Target, the UPF0235 protein ABS84_16005 from an unclassified Rubrivivax: MLVQVVPNAGRSAVAGVHDGALRLRLGAPAIEGRANAELLQWLARSLGLPRRAVSLSAGTLSRRKRVHLDCDAAKVEDWLRAAFANDAG

Starting minibinder, 66 residues: GPPEELAREPPDLSGFTSPRRVRELLRFLRAMRRDVPADMNPEARRRLLAVIDNFIRAAERKLASM

A model of the two together, with the target as the first chain:
């Protein structure tokens, strides 16, 4: 799953989709390693997954990241329904 | 697949009122589909692709109606 991180966001939240990526606002943009940790933790909580089930497969130093999810199809479906229940734009 | 999977309601995209936003959703869903590992358990892969394809079909129908 492709993710684009928007820096300097107040709270961590989904901010829609852009150019094939999920746009996320993260509340801790100051240190890149902390931004990646917050991203993965937030996604794990959002999907109802253990932290170990969410990993970064590419883009450690980039705003555009690839995230790997180790979860079943039912969890993916529930999350997609919730994330796109409304268009944030 | 399981009867529960076949009985699920189509995704509700009524909150999308802009064709541009639906096209962005389609682009995301198609990228997500491409990222599904080819070497994962075949049954698990089939079920995951079915979920993603259901959302793609819903977004395509929405776009065609706009």
């Amino acid at each position: 799953m492709l993710v684009q991180v928007v820096p300097n966001a107040g709270r961590s939240a989904v901010a829609g989709v852009h150019d094939g990526a999920l746009r996320l606002r993260l509340g801790a943009p100051a240190i890149e390693g902390r931004a990646n940790a917050e991203l993965l933790q937030w996604l794990a909580r959002s999907l109802g997954l253990p932290r170990r089930a969410v990993s970064l497969s590419a883009g450690t130093l980039s705003r555009r990241k690839r995230v790997h999810l180790d979860c079943d199809a039912a969890k993916v479906e529930d999350w997609l329904r919730a994330a796109f229940a409304n268009d944030a734009g | 697949g399981p009867p529960e999977e076949l009985a699920r309601e189509p995704p509700d995209l009524s909150g999308f009122t802009s064709p541009r936003r639906v096209r962005e959703l389609l682009r995301f869903l198609r990228a997500m589909r491409r990222d599904v590992p080819a070497d994962m358990n075949p049954e698990a892969r089939r079920r995951l692709l079915a979920v993603i394809d259901n959302f793609i079909r819903a977004a395509e129908r929405k776009l065609a109606s706009m």

The site spans a hydrophobic patch between the target's strands (Met1, Val17, Leu22) and a helix (Ala73, Val76, Leu80, Phe84), edged by its charged Asp19, Arg66, Glu77, Arg81 and Asp87. The binder covers it with its second and third helices and an N-terminal loop. Nothing here is measured: structures and outcomes alike are computed predictions.

Each step applies its swaps to the incumbent, the best design so far, initially the starting sequence. Below, target residues are labelled as such, and all others are the binder's.

With p.Glu9Arg + p.Val51Ala installed, the design is predicted to be a far inferior binder. In the incumbent, Glu9 hydrogen-bonds through its backbone to target Arg81, while Val51, on the third helix, rests against target Ala73 and Glu77. The variant has no reliable placement. Alanine may be too short to fill valine's space, but this step cannot separate the two swaps.

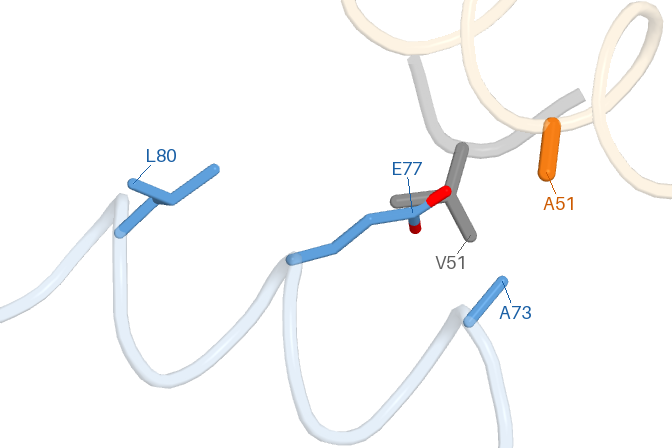
Swap p.Val51Ala, old side chain gray and new orange, with target Ala73, Glu77 and Leu80 in blue. Here and below, any dashes link polar atoms that lie close in one sampled model; a bond that most other predictions lack is treated as absent in the text.

Introducing p.Phe28Arg + p.Ala31Gln is expected to lower binding sharply. Phe28, on the second helix, nestles among target Met1, Val17, Gly20, Ala21, Leu22 and Phe84, whereas Ala31 only grazes target Leu2 and Gly20. No convincing complex emerges, plausibly because burying a charge in that largely nonpolar pocket is costly.

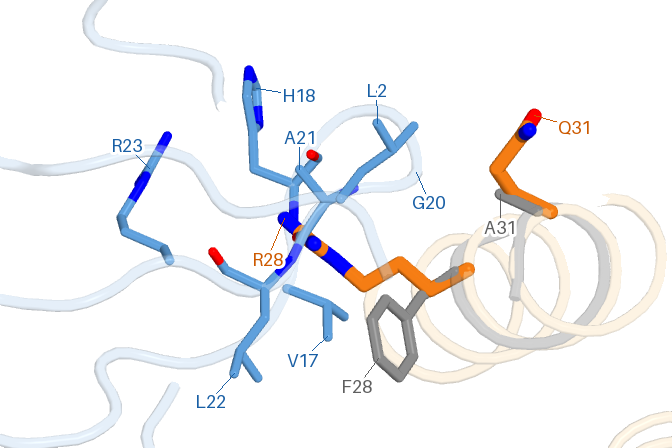
Swaps p.Phe28Arg + p.Ala31Gln overlaid on the incumbent's pose, near target Leu2, Val17, Gly20 and Leu22.

The pair p.Leu25Met + p.Phe55His is likely a major setback. Met25 keeps leucine's contact with target Phe84. On the third helix, Phe55 lies against target Leu80 and Arg81, while His55 meets target Leu80 and Phe84. Phe16 and Leu29 gain packing, but Arg21 and Arg27 lose some. A smaller, more polar ring may cover this hydrophobic surface poorly.

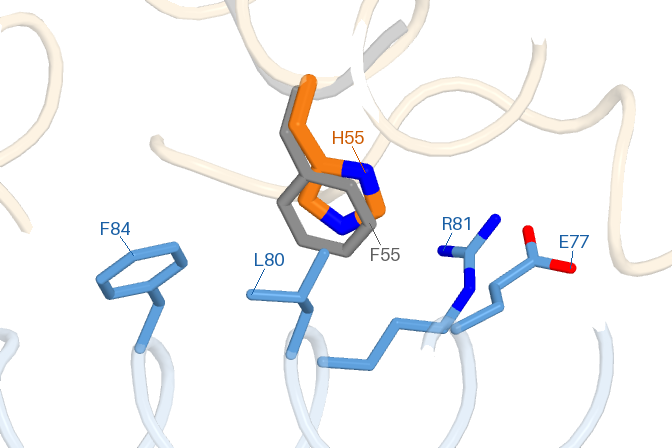
Swap p.Phe55His with target Glu77, Leu80, Arg81 and Phe84.

With p.Phe16Asp + p.Leu25Asn in place, modelled binding is much weaker. Phe16 in the loop and Leu25 on the second helix both touch target Phe84, and Phe16 also reaches target Asp87. The variant's position is uncertain. Polar replacements would strip hydrophobic cover from the target ring, and Asp16 could repel the nearby carboxylate.

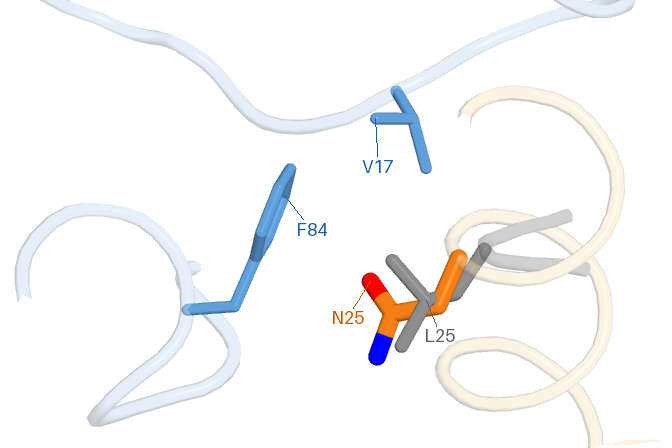
Swap p.Leu25Asn overlaid on the incumbent's pose, beside target Val17 and Phe84.

Introducing p.Arg8Tyr + p.Phe55Glu is predicted to cut binding severely. The loop's Arg8 forms a salt bridge with target Glu77, which tyrosine cannot reproduce. Glutamate would also put a charge where Phe55 covers target Leu80. Either could explain why no dependable docking is found.

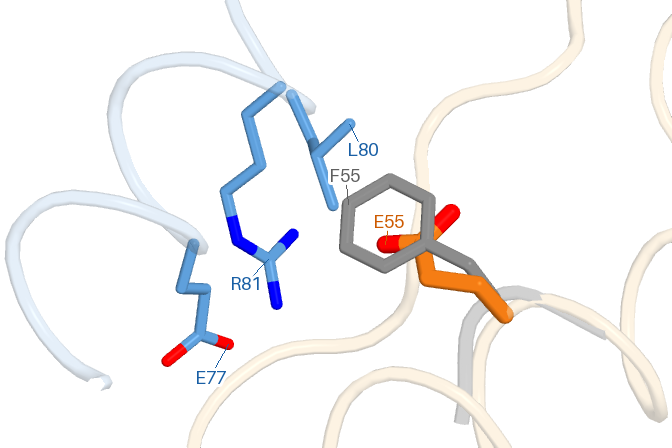
Swap p.Phe55Glu overlaid on the incumbent's pose, with target Glu77, Leu80 and Arg81.

The combination p.Phe28Leu + p.Met32Gly is likely a large loss. Leucine offers less surface to the Phe28 pocket, and glycine removes the side chain that touches target Leu80 while possibly loosening the second helix. With no trustworthy bound structure, both explanations remain inferences.

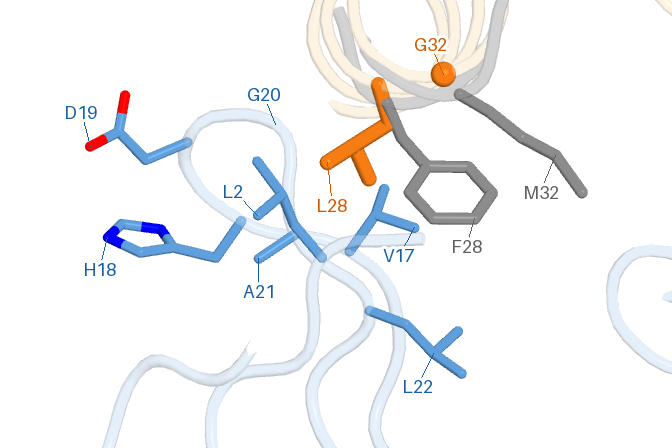
Swaps p.Phe28Leu + p.Met32Gly overlaid on the incumbent's pose, near target Val17, Gly20 and Leu22.

Carrying p.Glu24Tyr + p.Leu25Gln, the binder is expected to prove far inferior. Glu24, on the second helix, hydrogen-bonds to the backbone of target Asp19, and Leu25 shields target Phe84. The variant finds no clear seat, perhaps because tyrosine disrupts that bond or glutamine is too polar for the ring.

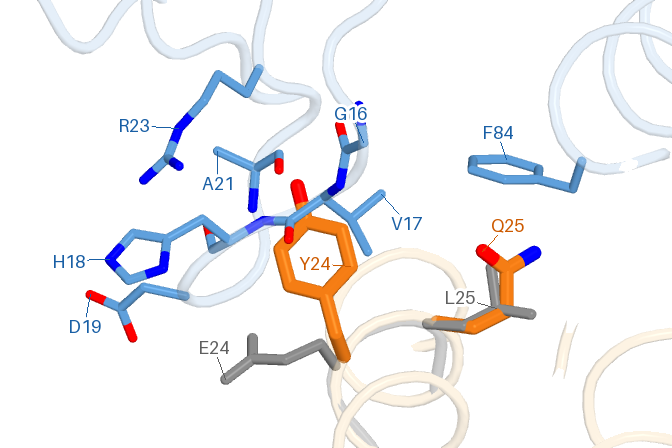
Swaps p.Glu24Tyr + p.Leu25Gln overlaid on the incumbent's pose, near target Val17, Asp19 and Phe84.

Introducing p.Glu9Arg + p.Lys62Leu is predicted to raise binding, and this variant becomes the incumbent. Arg9 keeps the backbone hydrogen bond to target Arg81, and position 62 on the third helix has no lasting target contact before or after. The contacts do not explain the gain. Since Arg9 is tolerated here, p.Val51Ala looks the likelier culprit in the first step.

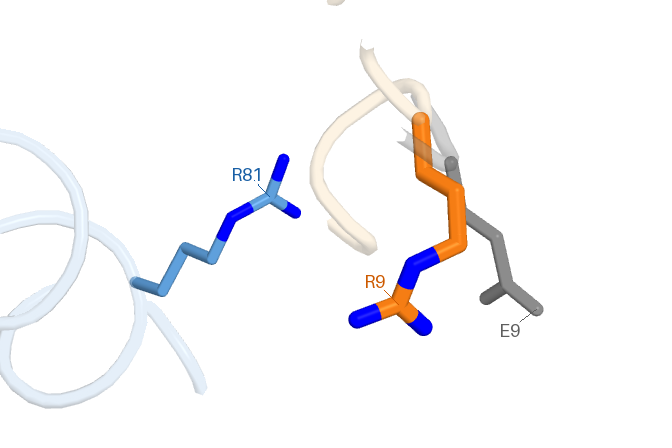
Swap p.Glu9Arg beside target Arg81.

The pair p.Glu24Met + p.Arg47Val is likely a severe setback. Methionine lacks the polar group with which Glu24 can engage the backbone of target Asp19, while Arg47, on the third helix, only brushes target Ala73. The complex is poorly defined, and these modest contacts hardly account for so large a drop.

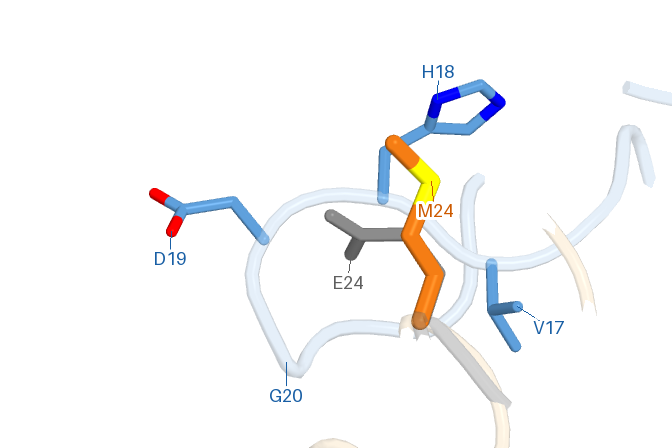
Swap p.Glu24Met overlaid on the incumbent's pose, along target Val17 to Gly20.

With p.Arg27Tyr + p.Ala31Trp installed, the design is computed to bind far less well. Arg27, on the second helix, pairs with target Asp19 and leans on target Gly20. Tyrosine forfeits the charge, and tryptophan may be too bulky beside target Leu2 and Gly20. No credible binding arrangement results.

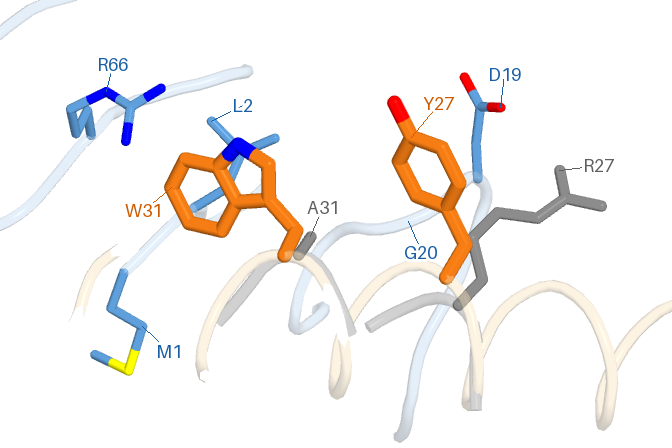
Swaps p.Arg27Tyr + p.Ala31Trp with target Met1, Leu2, Asp19, Gly20 and Arg66.

Introducing p.Ala31Asn + p.Met32Phe is expected to strengthen binding, and both swaps join the incumbent. Where alanine scarcely reaches, Asn31 presses on target Leu2 and hydrogen-bonds to the backbone of target Gly20. Phe32 trades methionine's contact with target Leu80 for target Met1 and Val76. Elsewhere, Pro10 and Pro11 engage target Arg81 and Pro37 meets target His68, though Leu48 leaves target Ala73. An amide plausibly suits the exposed backbone, and a rigid ring the nonpolar patch, but neither swap can be credited alone.

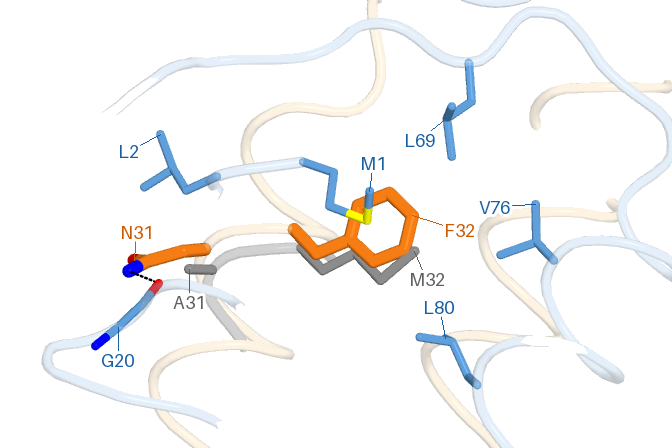
Swaps p.Ala31Asn + p.Met32Phe with target Met1, Leu2, Gly20, Val76 and Leu80.

The pair p.Arg8Gln + p.Leu25Phe is likely a setback. Neutral Gln8 loses the salt bridge to target Glu77. Leu25 now touches both target Val17 and Phe84, but Phe25 keeps only the latter. Arg21, a helical turn away, loses its hydrogen bond to the backbone of target Val17 and its salt bridge to target Asp87, suggesting that the larger ring disturbs this edge.

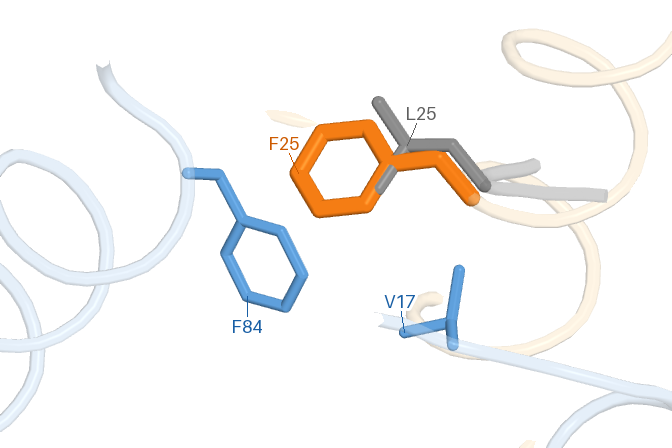
Swap p.Leu25Phe with target Val17 and Phe84.

With p.Phe16Met + p.Phe55Leu in place, the binder is predicted to be much poorer. The incumbent's two rings both touch target Phe84, with Phe55 also covering target Leu80 and Arg81. The replacements are hydrophobic yet give no settled complex, so ring size or shape may matter at one or both positions.

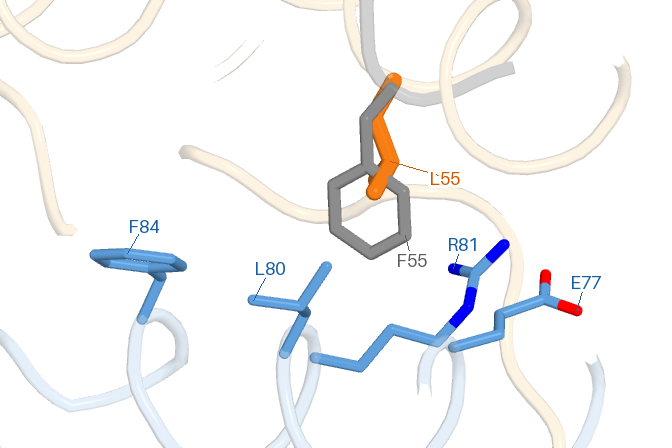
Swap p.Phe55Leu with target Glu77, Leu80, Arg81 and Phe84.

Introducing p.Leu25Phe + p.Arg27Glu lowers modelled binding. Glu27 still touches target Gly20, but sets a negative charge beside target Asp19 in place of a salt bridge, which is probably repulsive. Phe25 again loses target Val17, as does Arg21. New hydrogen bonds, from Gly15 to target Asp87 and Asp35 to target Met1, apparently do not compensate.

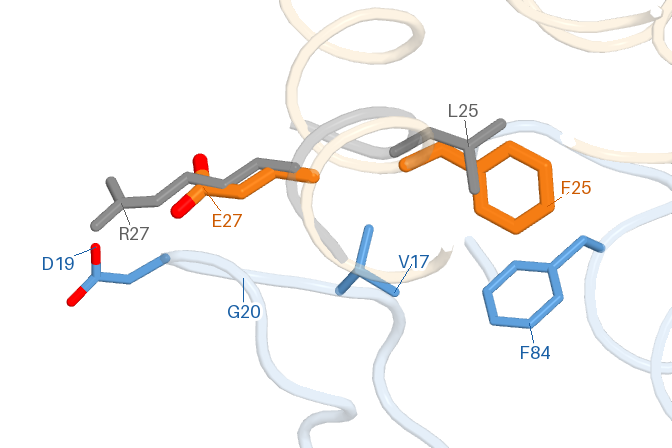
Swaps p.Leu25Phe + p.Arg27Glu with target Val17, Asp19, Gly20 and Phe84.

The combination p.Arg9Lys + p.Phe28His is likely a large step backward. Lysine preserves the charge at a position that binds target Arg81 through its backbone. Suspicion therefore falls on histidine, smaller and more polar than the Phe28 pocket seems to prefer, although the variant cannot be placed well enough to check.

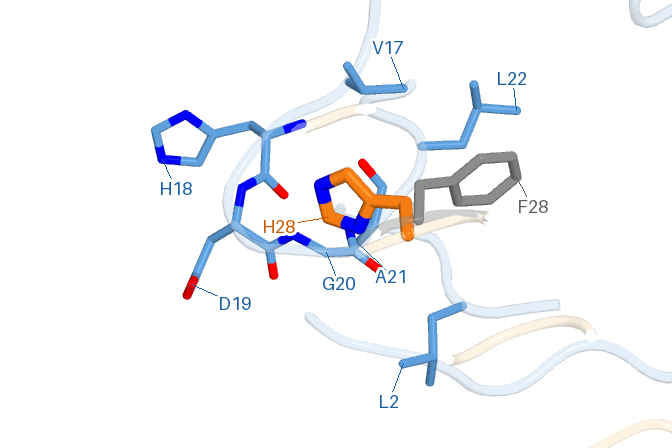
Swap p.Phe28His overlaid on the incumbent's pose, near target Val17, Gly20, Ala21 and Leu22.

With p.Arg21Glu + p.Phe28Trp installed, the design is expected to be far inferior. Reversing the charge of Arg21 would turn its attraction to target Asp87 into repulsion, and tryptophan may overfill the Phe28 pocket. No firm binding geometry is available to distinguish these causes.

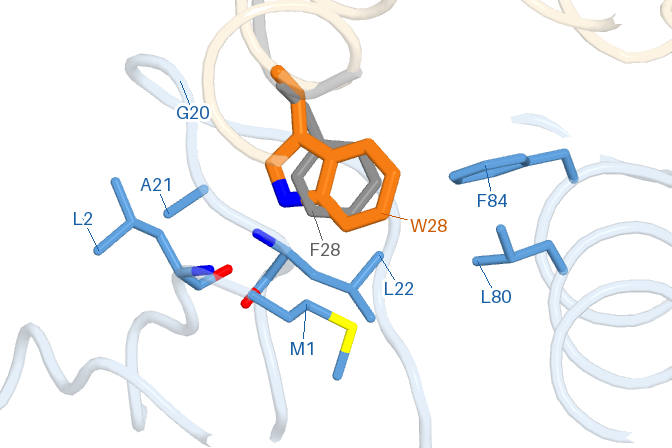
Swap p.Phe28Trp overlaid on the incumbent's pose, near target Met1, Leu22, Leu80 and Phe84.

Introducing p.Arg8Glu + p.Leu25Arg is predicted to lower binding greatly. Glu8 gives up the bridge to target Glu77 and finds no stable partner. Arg25 still lies against target Val17 and Phe84, but a charge there probably carries a desolvation cost. Arg21 also loses its hydrogen bond to target Val17, and Pro11 its contact with target Arg81.

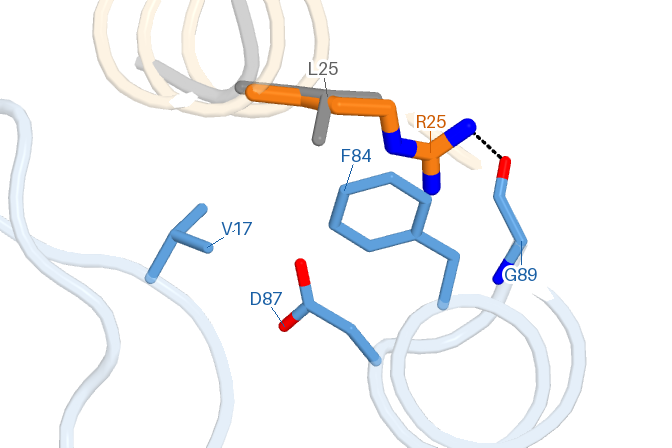
Swap p.Leu25Arg with target Val17, Phe84, Asp87 and Gly89.

The pair p.Leu25Glu + p.Phe28Ile is likely a heavy setback. Both original side chains cover target Val17 and Phe84. Glutamate would bring charge onto that surface, and branched isoleucine cannot mimic a flat ring, which may be why the docking is unresolved.

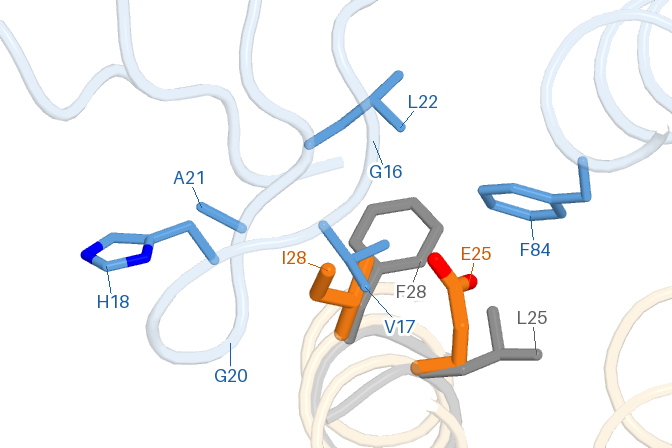
Swaps p.Leu25Glu + p.Phe28Ile overlaid on the incumbent's pose, near target Val17, Leu22 and Phe84.

With p.Pro10Gln + p.Phe32Trp installed, the binder is predicted to be inferior. Gln10 retains the backbone hydrogen bond to target Arg81, and Trp32 adds target Leu80 to the contacts with target Met1 and Val76. However, Arg8 parts from target Glu77, Pro11 from target Arg81, and Asn31 from target Leu2. A looser loop or a bulkier ring may cost more than the added packing returns.

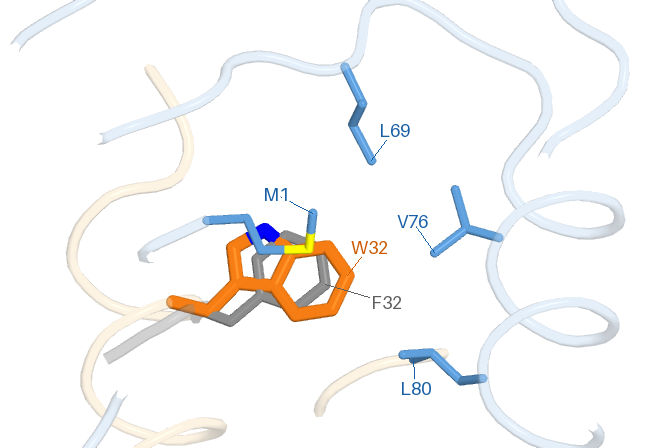
Swap p.Phe32Trp with target Met1, Leu69, Val76 and Leu80.

The best design overall carries p.Glu9Arg + p.Ala31Asn + p.Met32Phe + p.Lys62Leu. It is predicted to bind far better than the start, with a confidently modelled interface.

Final sequence: GPPEELARRPPDLSGFTSPRRVRELLRFLRNFRRDVPADMNPEARRRLLAVIDNFIRAAERLLASM

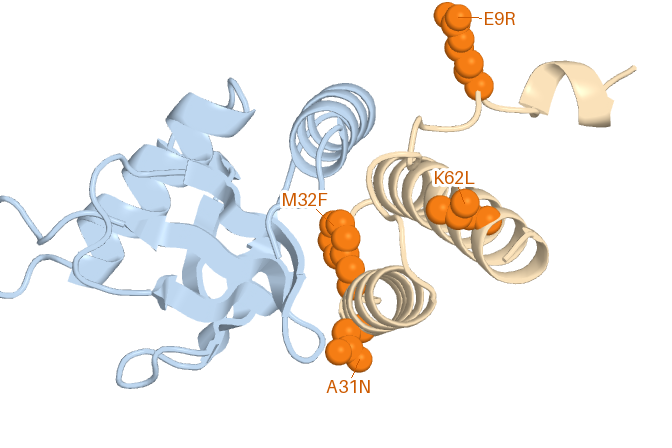
The whole final complex, target pale blue and binder pale orange, with side chains that differ from the start as orange spheres.

For this target, the predictions favor a closely fitted hydrophobic center: phenylalanine at 28 in the pocket by target Val17 and Leu22, Leu25 and Phe16 against target Phe84, and Phe55, Val51 and Leu48 along the target helix. They also favor Asn31 and Phe32 together, an amide for the backbone of target Gly20 and a ring for target Met1 and Val76.

At the rim they favor complementary charges, with Arg8, Arg21 and Arg27 facing target Glu77, Asp87 and Asp19, respectively, and Asp35 facing target Arg66. The backbone at positions 9 and 10 holds target Arg81, and Glu24 seems worth keeping. Because the swaps come in pairs, single-position lessons are inferences, but the predictions argue against polar or charged residues in the center, resizing its phenylalanines, enlarging Leu25, trimming Val51, and neutralizing or reversing the salt-bridging arginines.